Designing a minibinder against the growth inhibitor PemK

The target is the growth inhibitor PemK from Micromonosporaceae, or possibly one domain of it: MRRGEVWTASRFGHDRKVVIVGHDAITRQRKAVLVVPISEVMPPGLVEPTVSDSEGTVLGVAQVPRVGEISKEGLKAHAGMLASTSVEKINMALRSTLDL

The starting design is an 88-residue minibinder: NLNKKKAAKLYKSFLNSLEKLVKKAEKDPENAEKYAKEATKTYDKAMKLAKEIVAKDPSLAALPYMIEELDKGFMMKFEEIIEEYESQ

Computed backbone of the complex, before any changes:
Amino acid sequence: MRRGEVWTASRFGHDRKVVIVGHDAITRQRKAVLVVPISEVMPPGLVEPTVSDSEGTVLGVAQVPRVGEISKEGLKAHAGMLASTSVEKINMALRSTLDL
Amino acid sequence: NLNKKKAAKLYKSFLNSLEKLVKKAEKDPENAEKYAKEATKTYDKAMKLAKEIVAKDPSLAALPYMIEELDKGFMMKFEEIIEEYESQ
């Protein structure tokens, strides 16, 4: 599990895509990982960018203000990588959301 | 307009259904995961209907997002019930 990876998260039969945003060293050493959920139905906003995978497929809107921790056990399947430009959009949205 | 009334009815019906399932989970926390899975099935149906409404009236594009946000709030409630039960 590395930063920028897209995973299918599953809980209560509910599947959704998330992107790993936690530092790789912290992710390796803990039972949980910091993620941003991706919504296919949310409109984009100031800190909620539209993101694509590395193959150019639009995944949806990254809900950066909903950044949070999820158990690694809740990550059902690896679903690819964000495009580097989408990772940069998330980086900017994280800085803005957190006043950094 | 008729599509706006359908959207409001769908949202209210979905909300009421999830409230009932959370109440069941509160009274029967040992089975809270079962009720959460029933809520997921209810969400899938509501989301399908919401997308059908938006296909007919794109000005209602917020409806699927509103359904998604309601669902997330209720899933957090199910998580809290499960955690409290398991911690005693």
């Amino acid at each position: 599990m590395r930063r920028g990876e897209v995973w299918t998260a599953s809980r209560f039969g509910h599947d959704r895509k998330v992107v790993i945003v936690g530092h790789d060293a912290i992710t390796r050493q803990r039972k949980a990982v910091l993620v941003v959920p991706i919504s296919e139905v949310m409109p984009p906003g100031l800190v909620e960018p539209t993101v694509s995978d590395s193959e150019g497929t639009v995944l949806g809107v990254a809900q950066v203000p909903r950044v949070g921790e999820i158990s690694k056990e809740g990550l059902k399947a690896h679903a690819g990588m964000l495009a580097s430009t989408s990772v940069e959009k998330i980086n900017m949205a994280l800085r803005s959301t957190l006043d950094l | 307009n008729l599509n706006k009334k359908k959207a409001a009815k769908l949202y209210k019906s979905f909300l009421n259904s999830l409230e009932k399932l959370v109440k069941k989970a509160e009274k029967d926390p040992e089975n809270a995961e079962k009720y959460a899975k029933e809520a997921t099935k209810t969400y899938d149906k509501a989301m399908k209907l919401a997308k059908e409404i938006v296909a007919k009236d794109p000005s209602l594009a917020a409806l699927p997002y509103m359904i998604e946000e309601l669902d997330k709030g209720f899933m957090m409630k199910f998580e809290e019930i499960i955690e409290e039960y398991e911690s005693q």

None of these binders has been made or tested, so every structure and binding effect described here is a prediction.

1. The first design combines p.Glu68His and p.Phe78Trp, both in the binder's third helix, and ranks far lower than the starting design, which stays as the reference. Originally, Glu68 hydrogen-bonds to target Ser39 and rests against target Val41, while Phe78 meets target Phe12. The mutant cannot be placed reliably on the target, so its contacts are unknown, and neither mutation can be blamed alone.

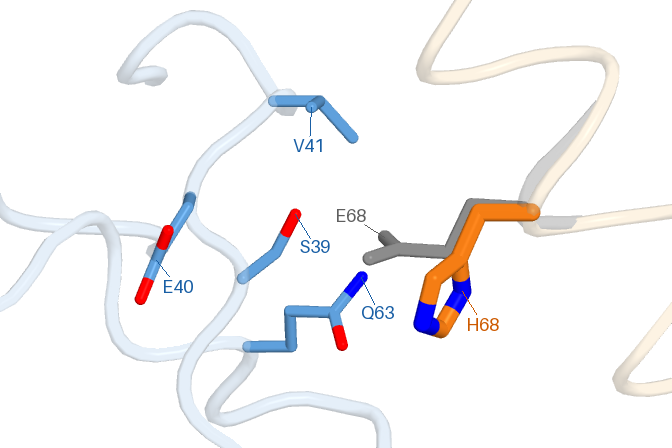
p.Glu68His overlaid on the starting pose near target Ser39 and Val41, with the old side chain gray, the new one orange and target residues blue. Only one of the repeated predictions is pictured each time, with dashes for its possible hydrogen bonds; the description keeps to bonds found in a majority of the models.

2. In the second helix, p.Tyr43His gives a large predicted loss. Tyr43 lies against target His14 in the reference, but the histidine version has no dependable binding pose. A smaller, more polar ring may be a poorer partner for His14, although there are no new contacts to check that idea against.

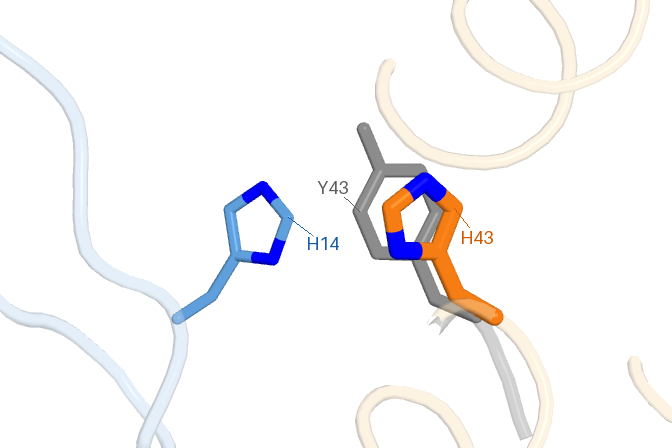
p.Tyr43His beside target His14.

3. The mutation p.Pro64Asp, early in the third helix, is computed to be strongly unfavorable. Proline offers a nonpolar ring to target Val41, and with aspartate the binder's placement becomes uncertain. One plausible reason is that a carboxylate gives up favorable contact with water when it sits against a hydrophobic side chain.

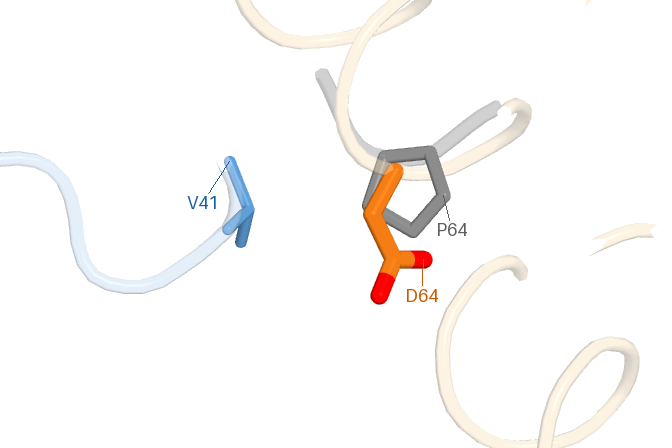
p.Pro64Asp next to target Val41.

4. Near the end of the third helix, p.Ile82Val and p.Glu86Leu together rank higher, making this design the new reference. Val82 touches target Phe12 as isoleucine does, and position 86 has no consistent target contact before or after. Elsewhere, binder Glu33 gains a salt bridge to target Arg11. The local contacts do not explain the improvement, and the credit cannot be divided between the mutations.

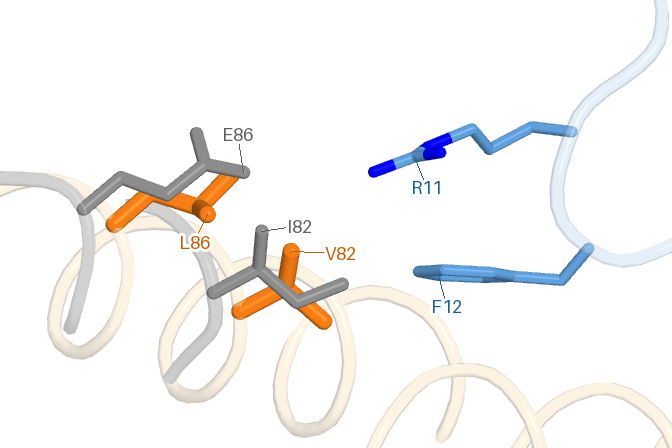
p.Ile82Val and p.Glu86Leu with target Arg11 and Phe12.

5. Midway along the third helix, p.Lys72Tyr brings a predicted gain and is carried forward. Lys72 hydrogen-bonds to target Gln63 and touches target Arg16, but it holds a positive charge close to both Arg16 and Arg66 of the target. Tyrosine instead lays a neutral ring against Arg66. Relief from charge repulsion probably outweighs the lost hydrogen bond.

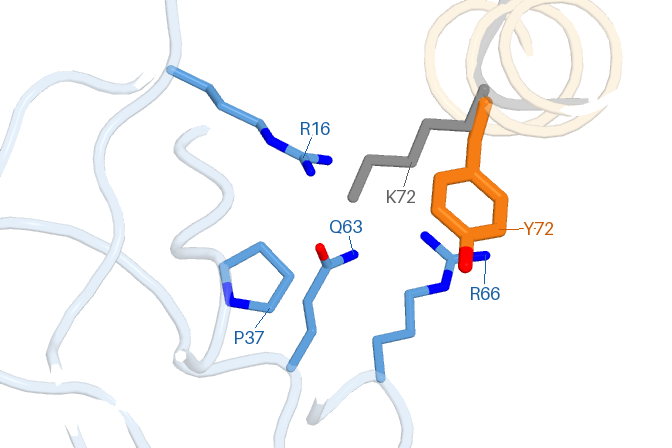
p.Lys72Tyr among target Arg16, Gln63 and Arg66.

6. With p.Ala36Trp in the second helix, the design ranks far lower. Tryptophan keeps alanine's contact with target Phe12 and adds a hydrogen bond to its backbone, and binder Tyr72 now reaches Phe12 too. However, binder Glu33 and Lys37 both lose touch with that residue, and the Glu33 salt bridge to target Arg11 breaks. The bulky indole seems to disturb a snug fit that alanine allows.

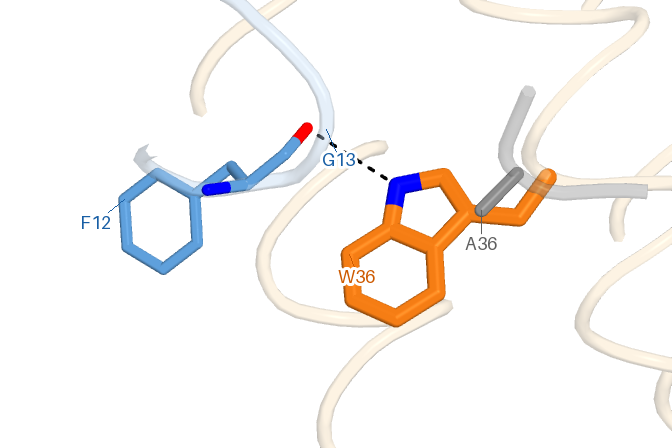
p.Ala36Trp at target Phe12 and Gly13.

7. A large predicted loss follows from p.Met75Ala in the third helix. Methionine reaches both Phe12 and His14 of the target, whereas alanine only grazes them. Binder Lys37 also comes away from Phe12, and binder Glu33 loses its salt bridge to target Arg11. Removing the long nonpolar side chain likely leaves a hollow beside the target's rings.

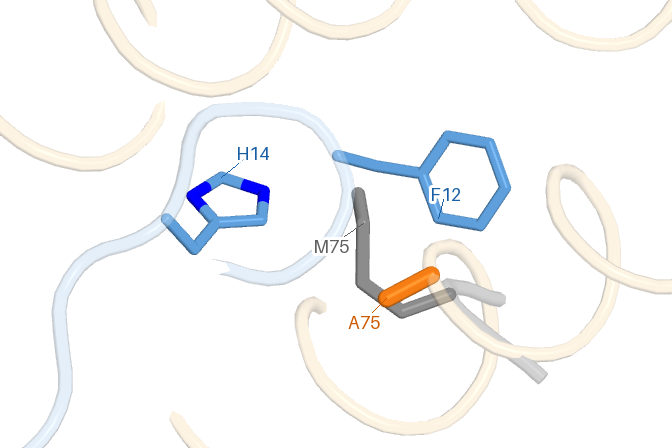
p.Met75Ala with target Phe12 and His14.

8. The mutation p.Tyr72Phe leaves the ranking essentially unchanged, so the reference keeps tyrosine. Either ring rests against target Arg66. Since the side chains differ only by a hydroxyl, that group appears to add little here, which fits the idea that the earlier gain comes from replacing a positive charge with a neutral ring.

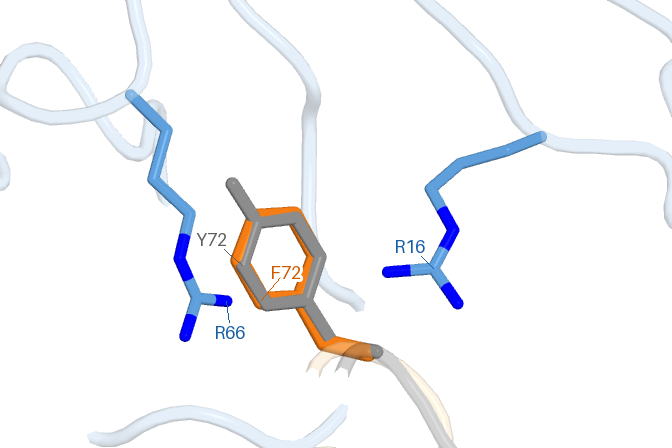
p.Tyr72Phe near target Arg16 and Arg66.

9. At the same position, p.Tyr72Trp is computed to be highly unfavorable. Tryptophan leaves target Arg66 for target Arg11, His14 and Arg16. Binder Thr40 gains hydrogen bonding to His14, and binder Glu68 reaches Arg16. Meanwhile, the binder's Glu33, Met47 and Tyr65 lose their respective contacts with target Arg11, Val41 and Pro43. The larger ring apparently shifts the whole interface, at a cost its new contacts do not repay.

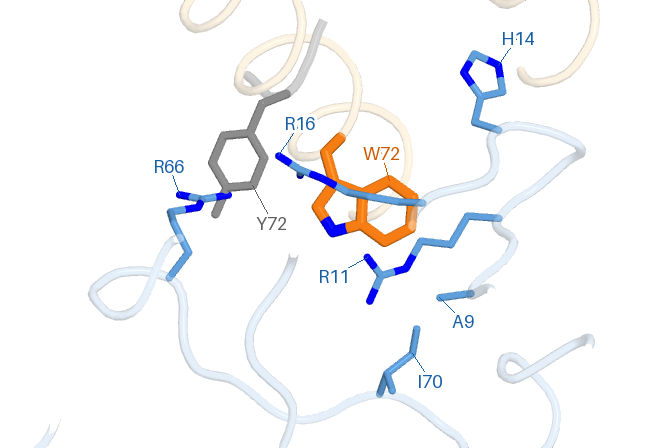
p.Tyr72Trp among target Arg11, His14, Arg16 and Arg66.

10. One residue earlier in the helix, p.Asp71Phe ranks higher and joins the reference. Aspartate's hydrogen bond to target His14 gives way to an aromatic ring set against the imidazole. Binder Tyr72 also changes partners, leaving target Arg66 to lie against target His14 and Arg16 and hydrogen-bond to His14. Surrounding this histidine with rings may suit it better than pairing it with a carboxylate, which is costly to shield from water.

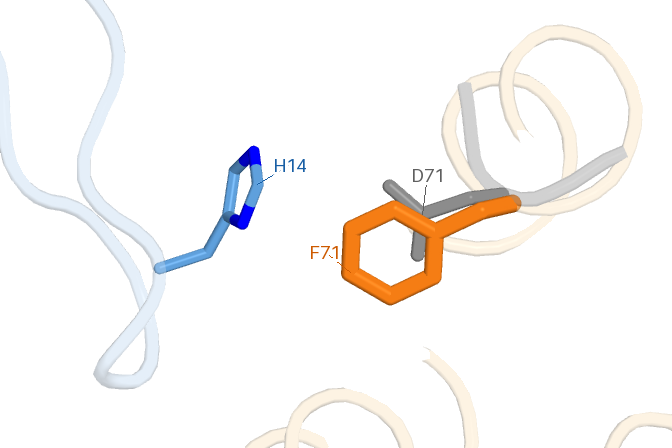
p.Asp71Phe beside target His14.

11. Repeated with Phe71 in place, p.Tyr72Phe ranks about level with the reference, and tyrosine stays. Phenylalanine cannot hydrogen-bond through its side chain to target His14, and it trades contact with target His14 and Arg16 for target Arg66. Both arrangements seem acceptable, so the tyrosine's hydrogen bond is unlikely to be the main source of the previous gain.

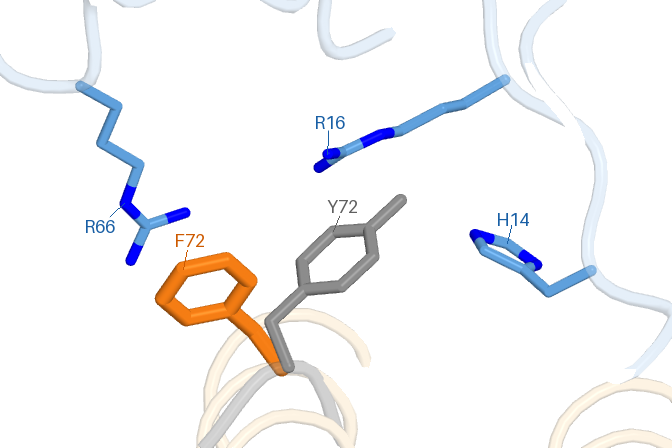
p.Tyr72Phe with target His14, Arg16 and Arg66.

12. Back in the second helix, p.Thr40Val is computed to be roughly neutral and is not adopted. Thr40 hydrogen-bonds to the backbone of target Phe12 and touches target His14. Valine, similar in shape but without a hydroxyl, nestles against both residues, which may compensate for the missing bond. Binder Glu33 also loses its salt bridge to target Arg11, with no evident penalty.

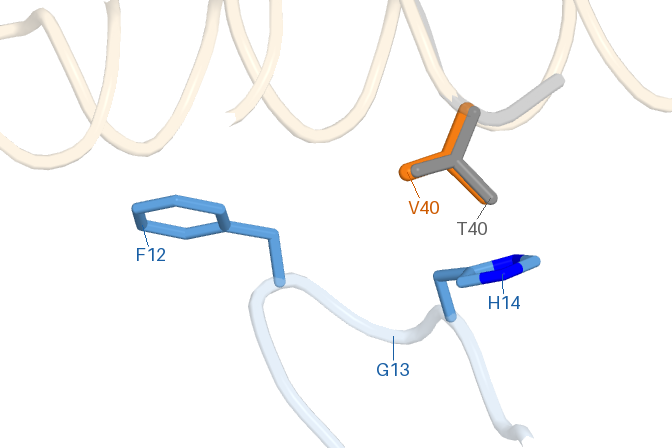
p.Thr40Val along target Phe12, Gly13 and His14.

13. A turn away, p.Lys37Ile produces no clear predicted gain or loss, and the reference is unchanged. Isoleucine contacts target Phe12 just as lysine does, suggesting that the hydrocarbon part of the side chain matters more than its charge. The salt bridge from binder Glu33 to target Arg11 disappears again, another sign that it is dispensable.

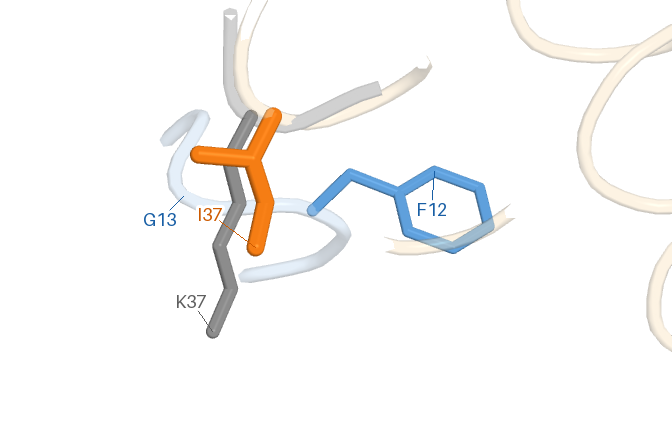
p.Lys37Ile near target Phe12 and Gly13.

14. The design carrying p.Phe78Leu in the third helix ranks far lower. Leucine still touches target Phe12, but the binder's second helix loses some of its hold. Lys37 leaves Phe12, Thr40 no longer hydrogen-bonds to that residue's backbone, and Glu33 parts from target Arg11. The broad, flat ring of Phe78 may position the target's loop in a way that leucine cannot.

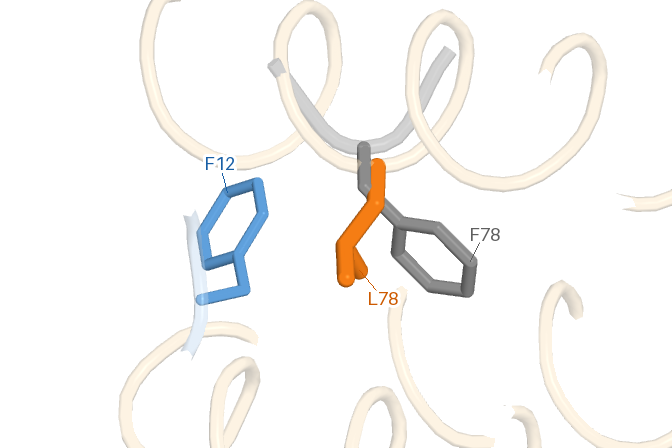
p.Phe78Leu next to target Phe12.

15. Pairing p.Thr40Ile with p.Phe78Leu gives a predicted loss. Ile40 retains contact with target His14 but lacks threonine's hydrogen bond to the backbone of target Phe12. Leu78 still meets Phe12, while binder Lys37 and Glu33 again lose their links to target Phe12 and Arg11, respectively. The drop is milder than with p.Phe78Leu alone, so isoleucine may partly compensate, though the contacts do not show how.

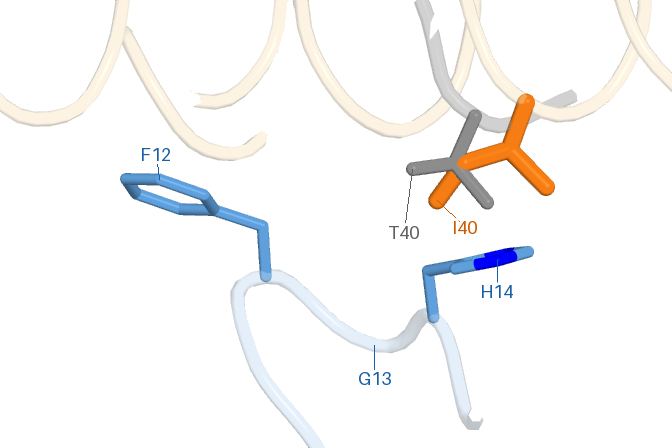
p.Thr40Ile along target Phe12, Gly13 and His14.

16. Together, the third-helix mutations p.Tyr65Met and p.Glu68Leu are computed to be very unfavorable. In the reference, Tyr65 spreads across the target's Val41, Met42 and Pro43, while Glu68 hydrogen-bonds to target Ser39 and touches Val41. No trustworthy pose emerges for the mutant. Losing the ring, the hydrogen bond or both could be responsible.

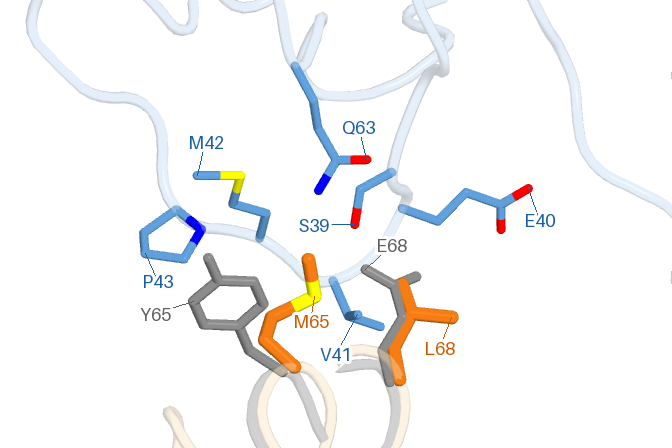
p.Tyr65Met and p.Glu68Leu overlaid on the reference pose near target Ser39, Val41, Met42 and Pro43.

17. On its own, p.Glu68Met causes a large predicted loss. Methionine lies against target Ser39 and Val41 but does not reproduce glutamate's hydrogen bond to the serine. Binder Tyr65 also loses target Pro43, and binder Tyr72 loses target Arg16. A strong hydrogen-bond acceptor appears important here, which is consistent with the poor showing of the double mutants containing His68 or Leu68.

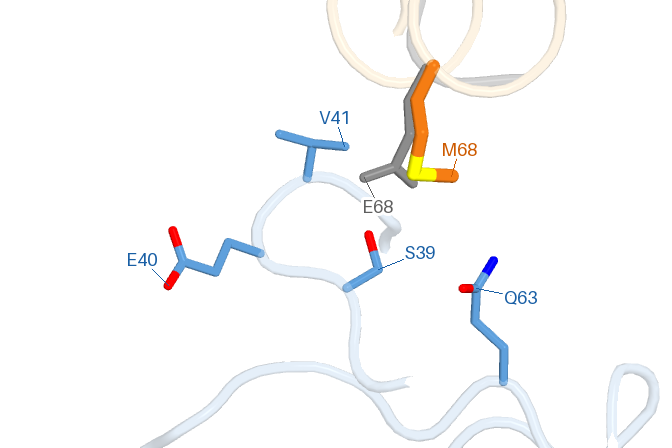
p.Glu68Met near target Ser39, Val41 and Gln63.

18. The neighboring mutation p.Glu69Gln makes little difference to the ranking and is not kept. Glutamate forms a salt bridge with target Arg66, whereas neutral glutamine only brushes it. The charge pair seems to contribute little overall, perhaps because water competes well for both partners.

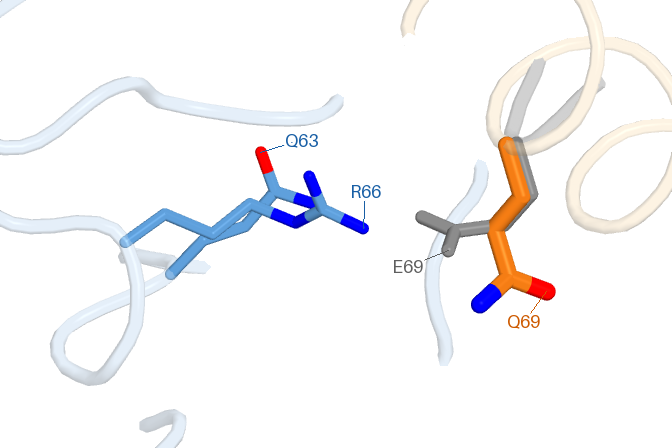
p.Glu69Gln with target Gln63 and Arg66.

19. With p.Pro64Met, the design ranks about the same, and the reference retains proline. Both side chains sit against target Val41. Set beside the large loss with aspartate, this suggests that the position needs a nonpolar surface more than it needs proline's rigidity.

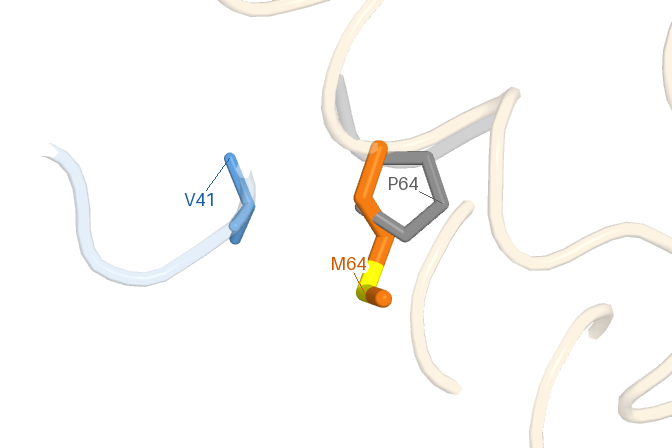
p.Pro64Met beside target Val41.

The best design overall is design 10, which carries p.Asp71Phe, p.Lys72Tyr, p.Ile82Val and p.Glu86Leu. It ranks far higher than the starting design, and its interface is predicted with confidence.

Its sequence is: NLNKKKAAKLYKSFLNSLEKLVKKAEKDPENAEKYAKEATKTYDKAMKLAKEIVAKDPSLAALPYMIEELFYGFMMKFEEIVEEYLSQ

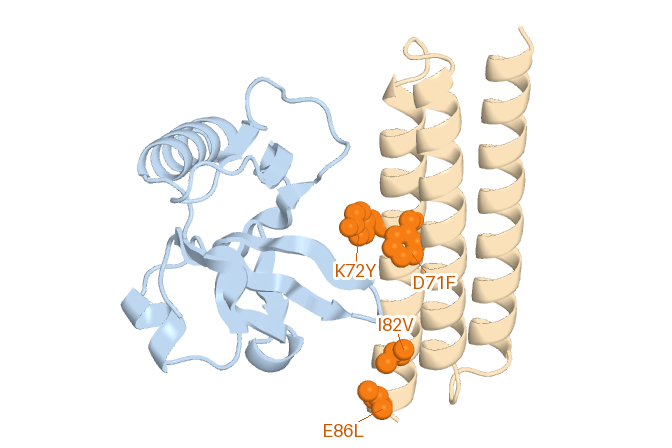
The final complex, with the target pale blue, the binder pale orange and side chains that differ from the start shown as orange spheres.

The predictions favor a binder whose second and third helices fit closely around target Phe12 and His14. Around Phe12, that means a small alanine at binder position 36, a long nonpolar methionine at 75 and phenylalanine at 78. There is more freedom at 37, which accepts lysine or isoleucine, and at 40, which accepts threonine or valine. Binder Val82 also lines this site, although its predicted benefit is seen only together with Leu86. Around His14, the favored binder residues are aromatic: tyrosine at 43, phenylalanine at 71, and tyrosine at 72, where phenylalanine does about as well by leaning on target Arg66.

Along the target's stretch from Ser39 to Pro43, the predictions favor keeping binder Glu68 for its hydrogen bond to Ser39, with a nonpolar proline or methionine at 64 against Val41. Binder Met47 and Tyr65 also cover this stretch, though neither is varied alone. The salt bridges from binder Glu33 and Glu69 look optional.

The choices computed to be worth avoiding in the binder are a positive charge at 72 near the target's arginines, aspartate at 64 or 71, tryptophan at 36 or 72, histidine at 43, a nonpolar replacement for Glu68, and smaller side chains at 75 or 78. Throughout, the predictions favor side chains sized to fit their own site while preserving the binder's close fit around Phe12, His14 and Val41 of the target.